Lessons from a minibinder against a Pseudomonas protein

The target is a DUF1652 domain-containing protein from Pseudomonas.

Target sequence: MKCMSLPRACELINIYFQPLAFEAALDAPQSLHACVFDPASGERLLTVLGIHCNTSPTLHDVKRIIRTIESDLQIVMPSVRSGALPATL

Starting binder: SNLAIYYIVDYAMFNGMSEEEVEKNALKIAKEFYKLLKKSGKNLRMRFIFGKRAVEVDFSSRKFSPEEIAEIILRFYRKFKREAQ

In silico complex, binder last:
Amino acid sequence: MKCMSLPRACELINIYFQPLAFEAALDAPQSLHACVFDPASGERLLTVLGIHCNTSPTLHDVKRIIRTIESDLQIVMPSVRSGALPATL
Amino acid sequence: SNLAIYYIVDYAMFNGMSEEEVEKNALKIAKEFYKLLKKSGKNLRMRFIFGKRAVEVDFSSRKFSPEEIAEIILRFYRKFKREAQ
């Protein structure tokens, strides 16, 4: 079990969600909030709150966080009539 | 700006409801929210709460109908209900 820094974990998640932008921070002990942005417009697409995460996440934690955000994005994005959002998710 | 008034949907309010009741209430909520969004000069967002988790959606950045908003409410409800099993 290898841990990484929270900034490194956020970097991996950001890479996964490209070309979308990703930003996250702990807002309480073991509670992460994450924002996903459209880099072209700068608009906030989704904010996910209360994701379980500490300051030393594992790769397993990173994969779980990715799955959580991706699932929520699919709910918001397929219901939108705008075809302008990227299909690269 | 990015700090605005939040319209709260706490899914605990749906406890004990049938699927049909949930659908009717989701549409009522969506219509009320839609009216507030159109009427208000304020930045108004929806926050979906389920226990310690929440999701926030800014419906003002794209054009959403009340029916589309209701569908998003229902999809999050169904997702969270599955996860709670």

Nothing here has been assayed: all structures and all effects on binding are a model's predictions.

The starting binder is our first reference. Step 1 changes its Glu68 to Asp, Ile72 to Pro, Phe76 to Asn and Lys79 to Met, all in the second helix. Glu68 pairs with target Arg81, Ile72 touches target Ser79, Phe76 covers target Asp72, Ile75 and Val76, and Lys79 bonds to target Ser71 and Asp72. After these substitutions, predicted affinity is far lower. No reliable complex emerges, plausibly because proline disrupts the helix and asparagine cannot replace a hydrophobic ring.

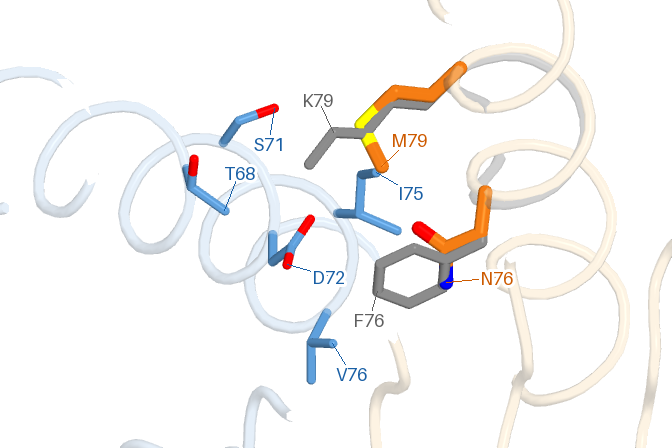
Lys79 to Met and Phe76 to Asn, overlaid on the reference pose near target Asp72, Ile75 and Val76, with old side chains gray, new ones orange and target residues blue. Here and below, any dashes link polar atoms that lie close in one sampled model; some don't hold up in repeat predictions, and the text doesn't count them.

Step 2 changes Arg45 to Glu, Asp58 to Arg, Glu71 to Pro and Lys79 to Arg. Arg45 and Asp58 lie near target Arg44, Glu71 has no lasting contact, and Lys79 pairs with target Asp72. What happens to predicted binding is that it drops sharply. The pose is uncertain, and another helical proline is a likely culprit.

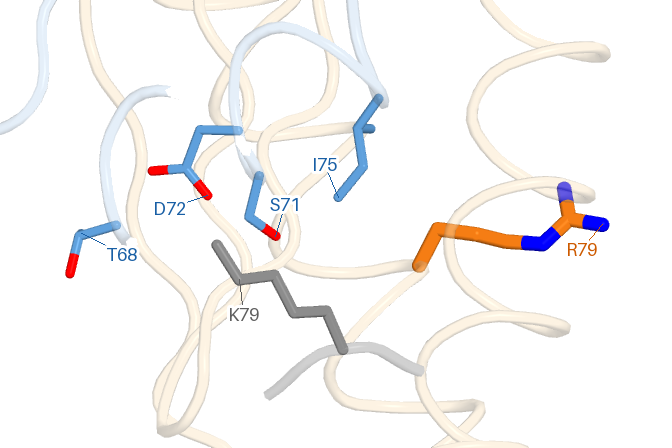
Lys79 to Arg, overlaid on the reference pose near target Ser71 and Asp72.

Step 3 changes Lys52 to Glu and Lys79 to Thr. Lys52 grazes target Leu49 and Gly50 from a loop, while Lys79 reaches target Ser71, Asp72 and Ile75. With this pair, the binder is predicted to grip better, and it becomes the reference. Glu52 still only grazes, and Thr79 keeps just the Ile75 contact. The lysine's polar bonds seem dispensable, though the contacts do not explain the gain.

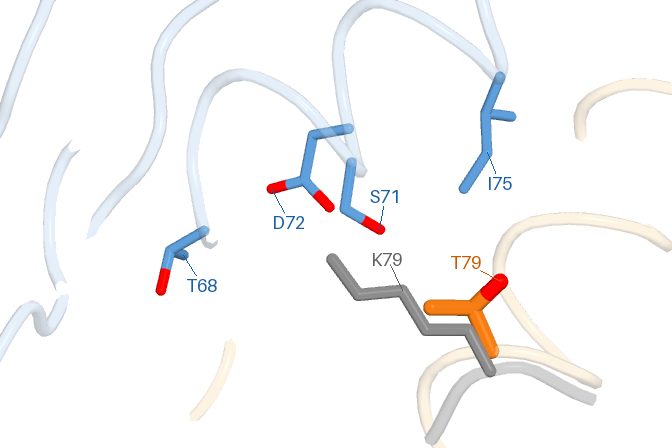
Lys79 to Thr beside target Ser71, Asp72 and Ile75.

Step 4 changes Arg53 to His and Asp58 to Glu on the binder's third strand. Arg53 forms a salt bridge with target Asp72, and Asp58 brushes target Arg44 and Leu45. The variant is expected to bind worse. His53 offers Asp72 only a hydrogen bond, so this acid may prefer a long, charged partner.

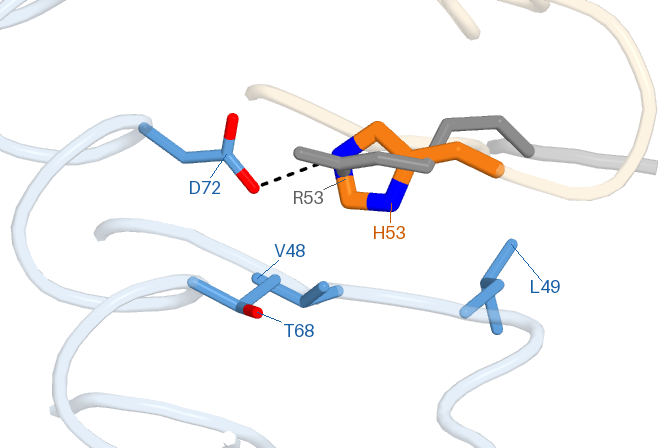
Arg53 to His near target Thr68 and Asp72.

Step 5 changes Arg53 to Thr, Glu68 to Gln, Ile72 to Val and Phe76 to Ser. Arg53 pairs with target Asp72, Glu68 and Ile72 lie by target Ser79, and Phe76 covers the target helix. After these substitutions, computed affinity is much lower. No trustworthy pose is found, perhaps because the salt bridge and aromatic packing are removed together.

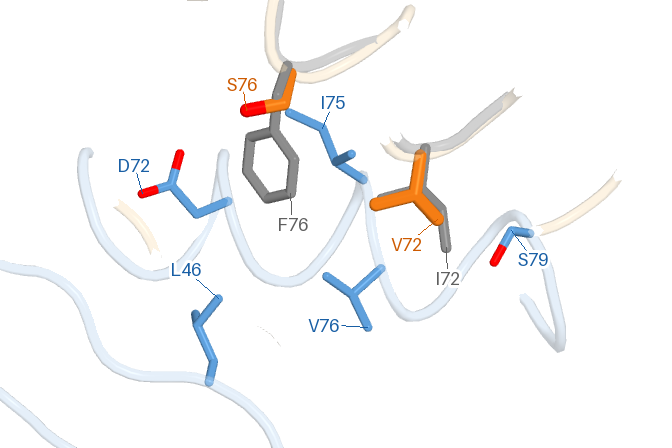
Phe76 to Ser and Ile72 to Val, overlaid on the reference pose near target Ile75, Val76 and Ser79.

Step 6 changes Ala54 to Pro, Val55 to Ala, Asp58 to Ala and Ile72 to Leu. Ala54 shares a backbone hydrogen bond with target Leu49, Val55 rests on target Leu46 and Val48, Asp58 skims target Arg44, and Ile72 meets target Ser79. Modelled binding goes down steeply, leaving no dependable pose. Proline lacks an amide hydrogen and probably spoils the pairing between binder and target strands.

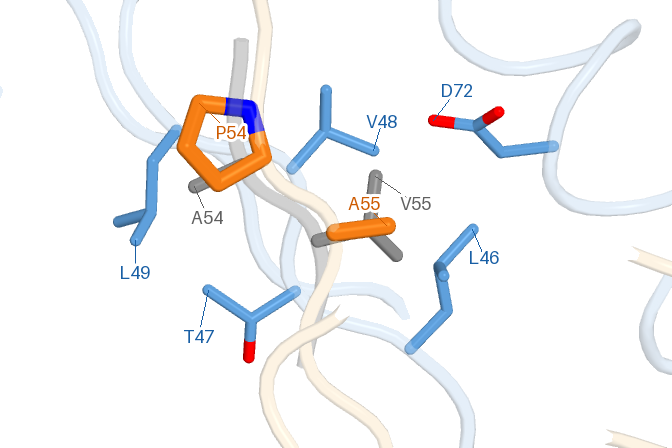
Ala54 to Pro and Val55 to Ala near target Leu46, Val48 and Leu49.

Step 7 changes Leu3 to Ile, Leu44 to Gly and Arg62 to Glu. Only Arg62, in a loop, touches the target, at Val80. With these substitutions, the binder grips better in the model and becomes the reference. None of the new residues makes steady contact, but Lys63 gains a salt bridge with target Glu43 and Arg45 stops pressing on target Arg44. The benefit may be indirect.

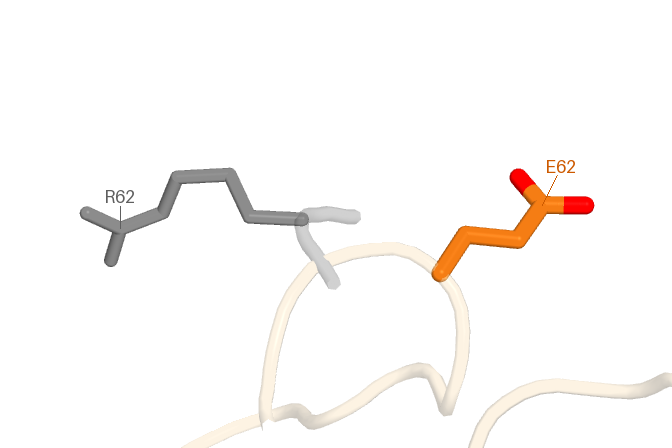
Arg62 to Glu, with the earlier binder overlaid on the new pose and no target residue close enough to draw.

Step 8 changes Ala54 to Lys, Glu56 to Leu and Phe76 to Arg. Ala54 and Glu56 pair with the target strand, Glu56 also bridges to target Arg44, and Phe76 covers the target helix. This variant is predicted to bind far worse. The backbone bonds survive, but the Arg44 bridge goes. Arg76 pairs with target Asp72 while losing target Val76, suggesting that charge poorly replaces hydrophobic coverage here.

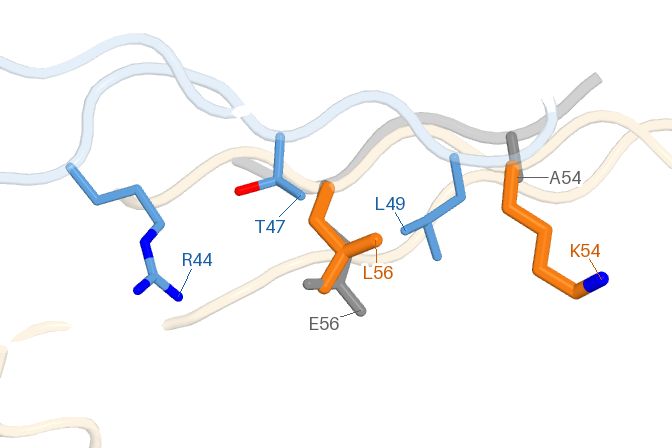
Glu56 to Leu and Ala54 to Lys beside target Arg44, Thr47 and Leu49.

Step 9 changes Ala54 to Val, Asp58 to Gly, Arg75 to Asp and Phe76 to Tyr. Ala54 meets target Leu49, Asp58 now pairs with target Arg44, and Arg75 and Phe76 share target Ile75. After these substitutions, predicted affinity is far lower. Asp75 bridges to target Arg81, Gly58 bonds to target Leu45 and Tyr76 to target Asp72. However, the bridges from positions 53 and 58 vanish, so the tyrosine hydroxyl may be displacing Arg53 from Asp72.

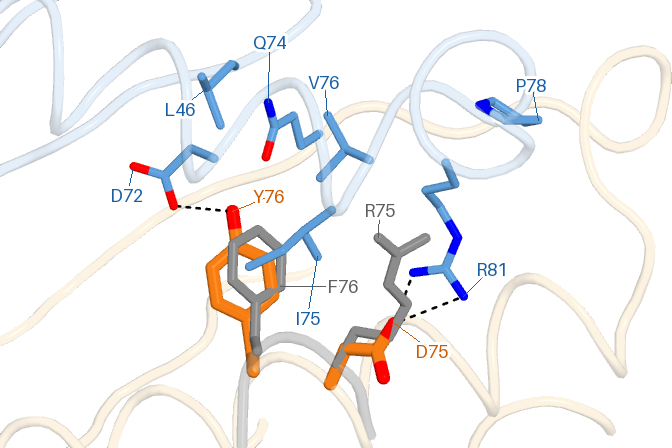
Phe76 to Tyr and Arg75 to Asp near target Asp72, Ile75 and Arg81.

Step 10 changes Arg47 to Ser, Val55 to Tyr, Asp58 to Ser and Ile72 to Leu. The old residues respectively touch target Leu49, Leu46, Arg44 and, faintly, Ile75 and Val76. What happens to computed binding is a large fall, with no convincing pose. Tyrosine may crowd the interface while the serines give up useful contacts.

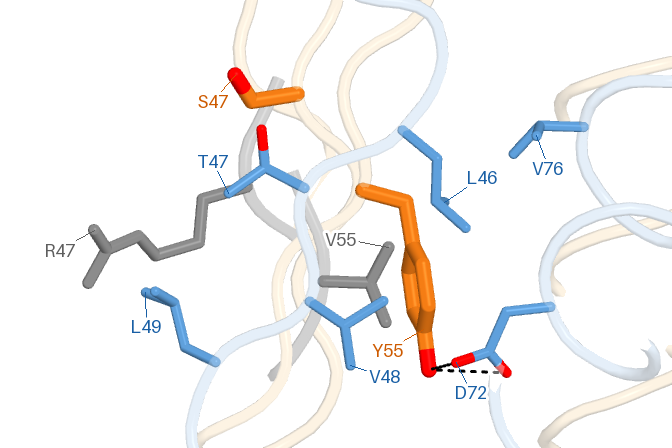
Val55 to Tyr and Arg47 to Ser near target Leu46, Leu49 and Val76.

Step 11 changes Gly44 to Leu, Ala54 to Ser, Lys63 to Asp and Thr79 to Gln. Gly44 has no stable contact, while the others meet target Leu49, Glu43 and Ile75, respectively. With this set, the predicted grip is worse. Gln79 adds a hydrogen bond to target Ser71, but the Glu43 bridge disappears and Ser54 keeps only its backbone bond. A polar side chain may suit Leu49 poorly.

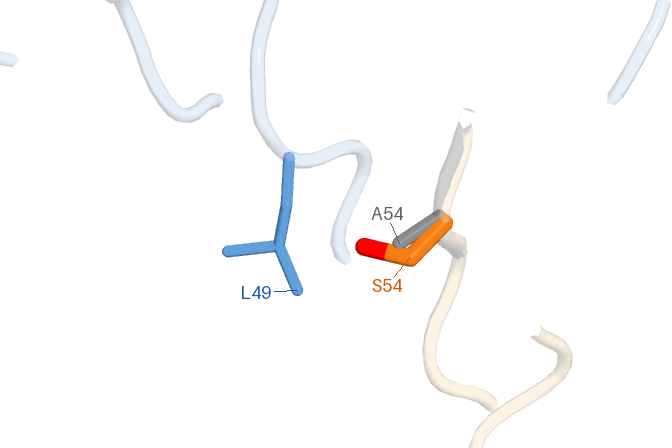
Ala54 to Ser beside target Leu49.

Step 12 changes Val55 to Phe, Glu56 to Met and Val57 to Ala. These strand residues contact target Leu46, the target's Arg44, Thr47 and Leu49, and target Val76, respectively. The variant is expected to bind worse. Phe55 reaches widely across the target's strand and helix, but binder Phe76 loses target Asp72 and Val76, as though the rings compete for space. Met56 also forfeits the Arg44 bridge.

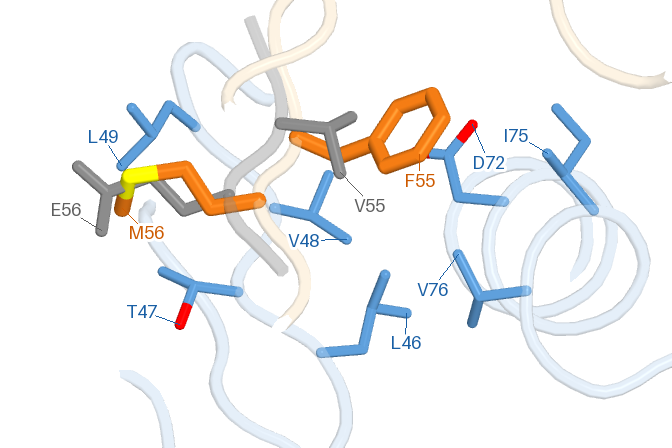
Val55 to Phe and Glu56 to Met near target Leu46, Leu49 and Val76.

Step 13 changes Ile3 to Leu, Arg45 to Lys and Ala54 to Ser. Ile3 has no regular contact, Arg45 sits near target Arg44, and Ala54 lies against target Leu49. After these substitutions, modelled affinity is lower. The contacts are essentially unchanged and offer no explanation, although Ser54 also featured in step 11.

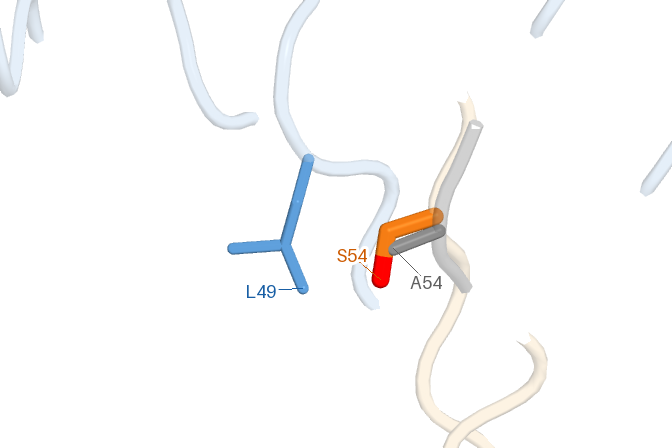
Ala54 to Ser next to target Leu49.

Step 14 changes Arg45 to Gln, Arg75 to Leu and Thr79 to Ile. Arg45 faces the like charge of target Arg44, and the other two rest on target Ile75. Predicted binding goes down. The like-charge pairing is gone, both helix residues keep Ile75, and Ile79 adds target Ser71, so the contacts leave the decline unexplained.

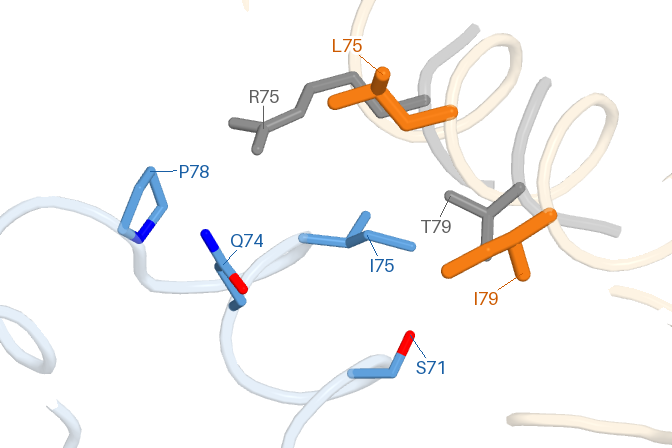
Thr79 to Ile and Arg75 to Leu near target Ser71 and Ile75.

Step 15 changes Tyr11 to Phe, Lys24 to Glu, Phe50 to Leu and Arg75 to Glu. Only Arg75 consistently touches the target, at Ile75. With these substitutions, the binder is predicted to grip better and becomes the reference. Glu75 keeps that contact, Ile72 replaces Thr79 on target Ile75, and Arg53 gains target Gly50 and Thr68. An acid may suit nearby target Arg81, although no bridge forms and the other substitutions could be responsible.

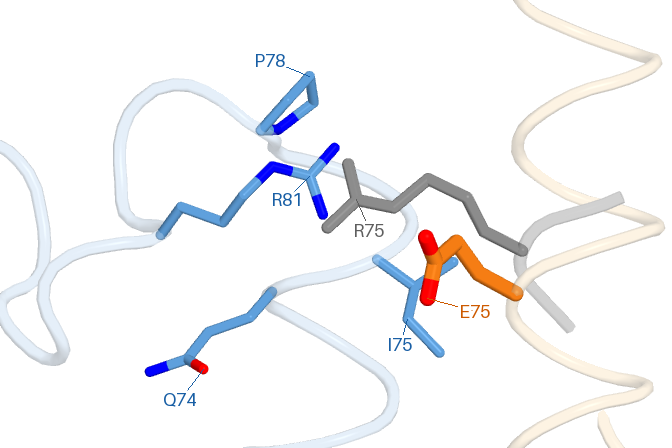
Arg75 to Glu near target Ile75 and Arg81.

Step 16 changes Val57 to Ala and Glu75 to Val. They lie against target Val76 and Ile75, respectively. This variant binds worse, by prediction. Val75 retains its contact, but Ala57 hardly reaches Val76, and Arg53 loses target Gly50 and Thr68. Shortening residue 57 probably loosens the hydrophobic packing.

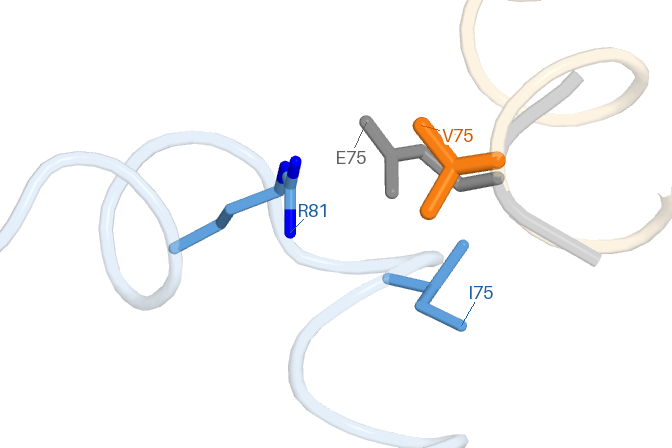
Glu75 to Val near target Ile75 and Arg81.

Step 17 changes Glu56 to Arg, Lys63 to Ser and Glu75 to Arg. Glu56 contacts target Thr47 and Leu49, Lys63 pairs with target Glu43, and Glu75 touches target Ile75. After these substitutions, predicted affinity is far lower. No credible pose remains, possibly because the new arginines repel target Arg44 and Arg81.

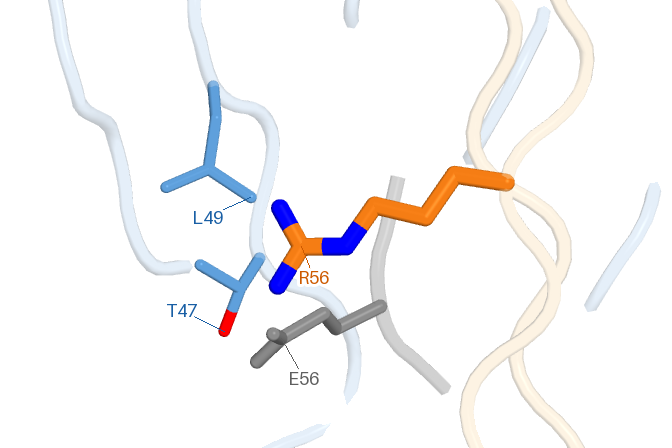
Glu56 to Arg, overlaid on the reference pose beside target Thr47 and Leu49.

Step 18 changes Lys63 to Glu and Glu71 to Ser. Lys63 bridges to target Glu43, while Glu71 has no persistent contact. What happens to predicted binding is that it stays about level, and the reference stands. Glu63 now faces a like charge, so this bridge probably matters little.

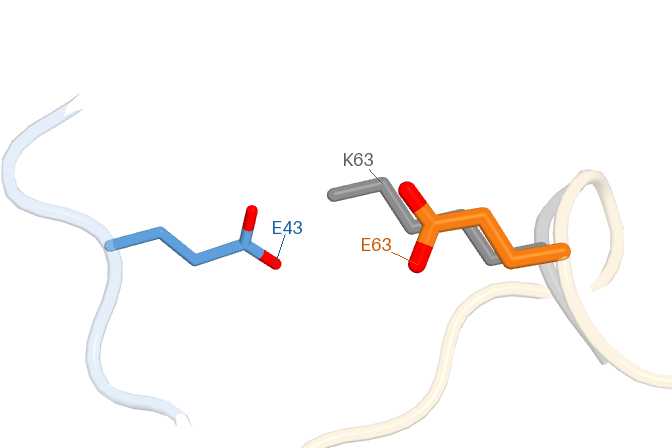
Lys63 to Glu beside target Glu43.

The best design carries the substitutions of steps 3, 7 and 15, and is predicted to bind far better than the start.

Its sequence is: SNIAIYYIVDFAMFNGMSEEEVEENALKIAKEFYKLLKKSGKNGRMRFILGERAVEVDFSSEKFSPEEIAEIILEFYRTFKREAQ

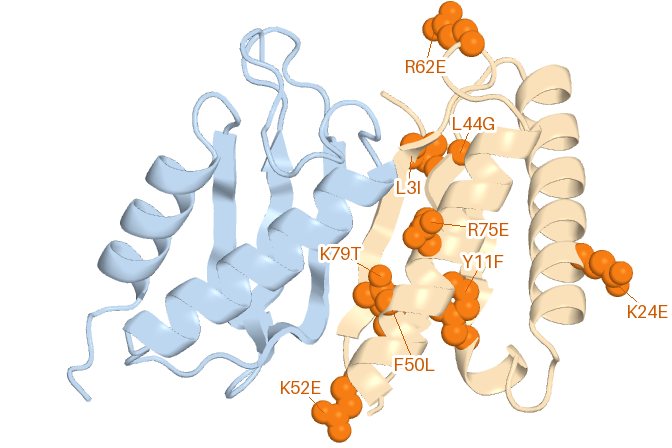
The whole final complex, with the target pale blue, the binder pale orange and side chains that differ from the start as orange spheres.

Because substitutions came in groups, preferences at single positions remain inferences. The predictions favor a binder strand that pairs with target Thr47 and Leu49, with small, nonpolar Ala54 and acidic Glu56. They favor medium hydrophobic side chains at 55 and 57, against target Leu46 and Val76, and a long positive one, Arg53, for target Asp72. On the binder helix, they favor Phe76 over target Ile75 and Val76, supported by Ile72 and Glu75, while salt bridges from positions 63 and 79 appear optional.

They disfavor proline in the contacting strand or helix, aromatic bulk at 55, alanine at 57, polar replacements for Phe76, and new contacts that displace those of Arg53 or Phe76.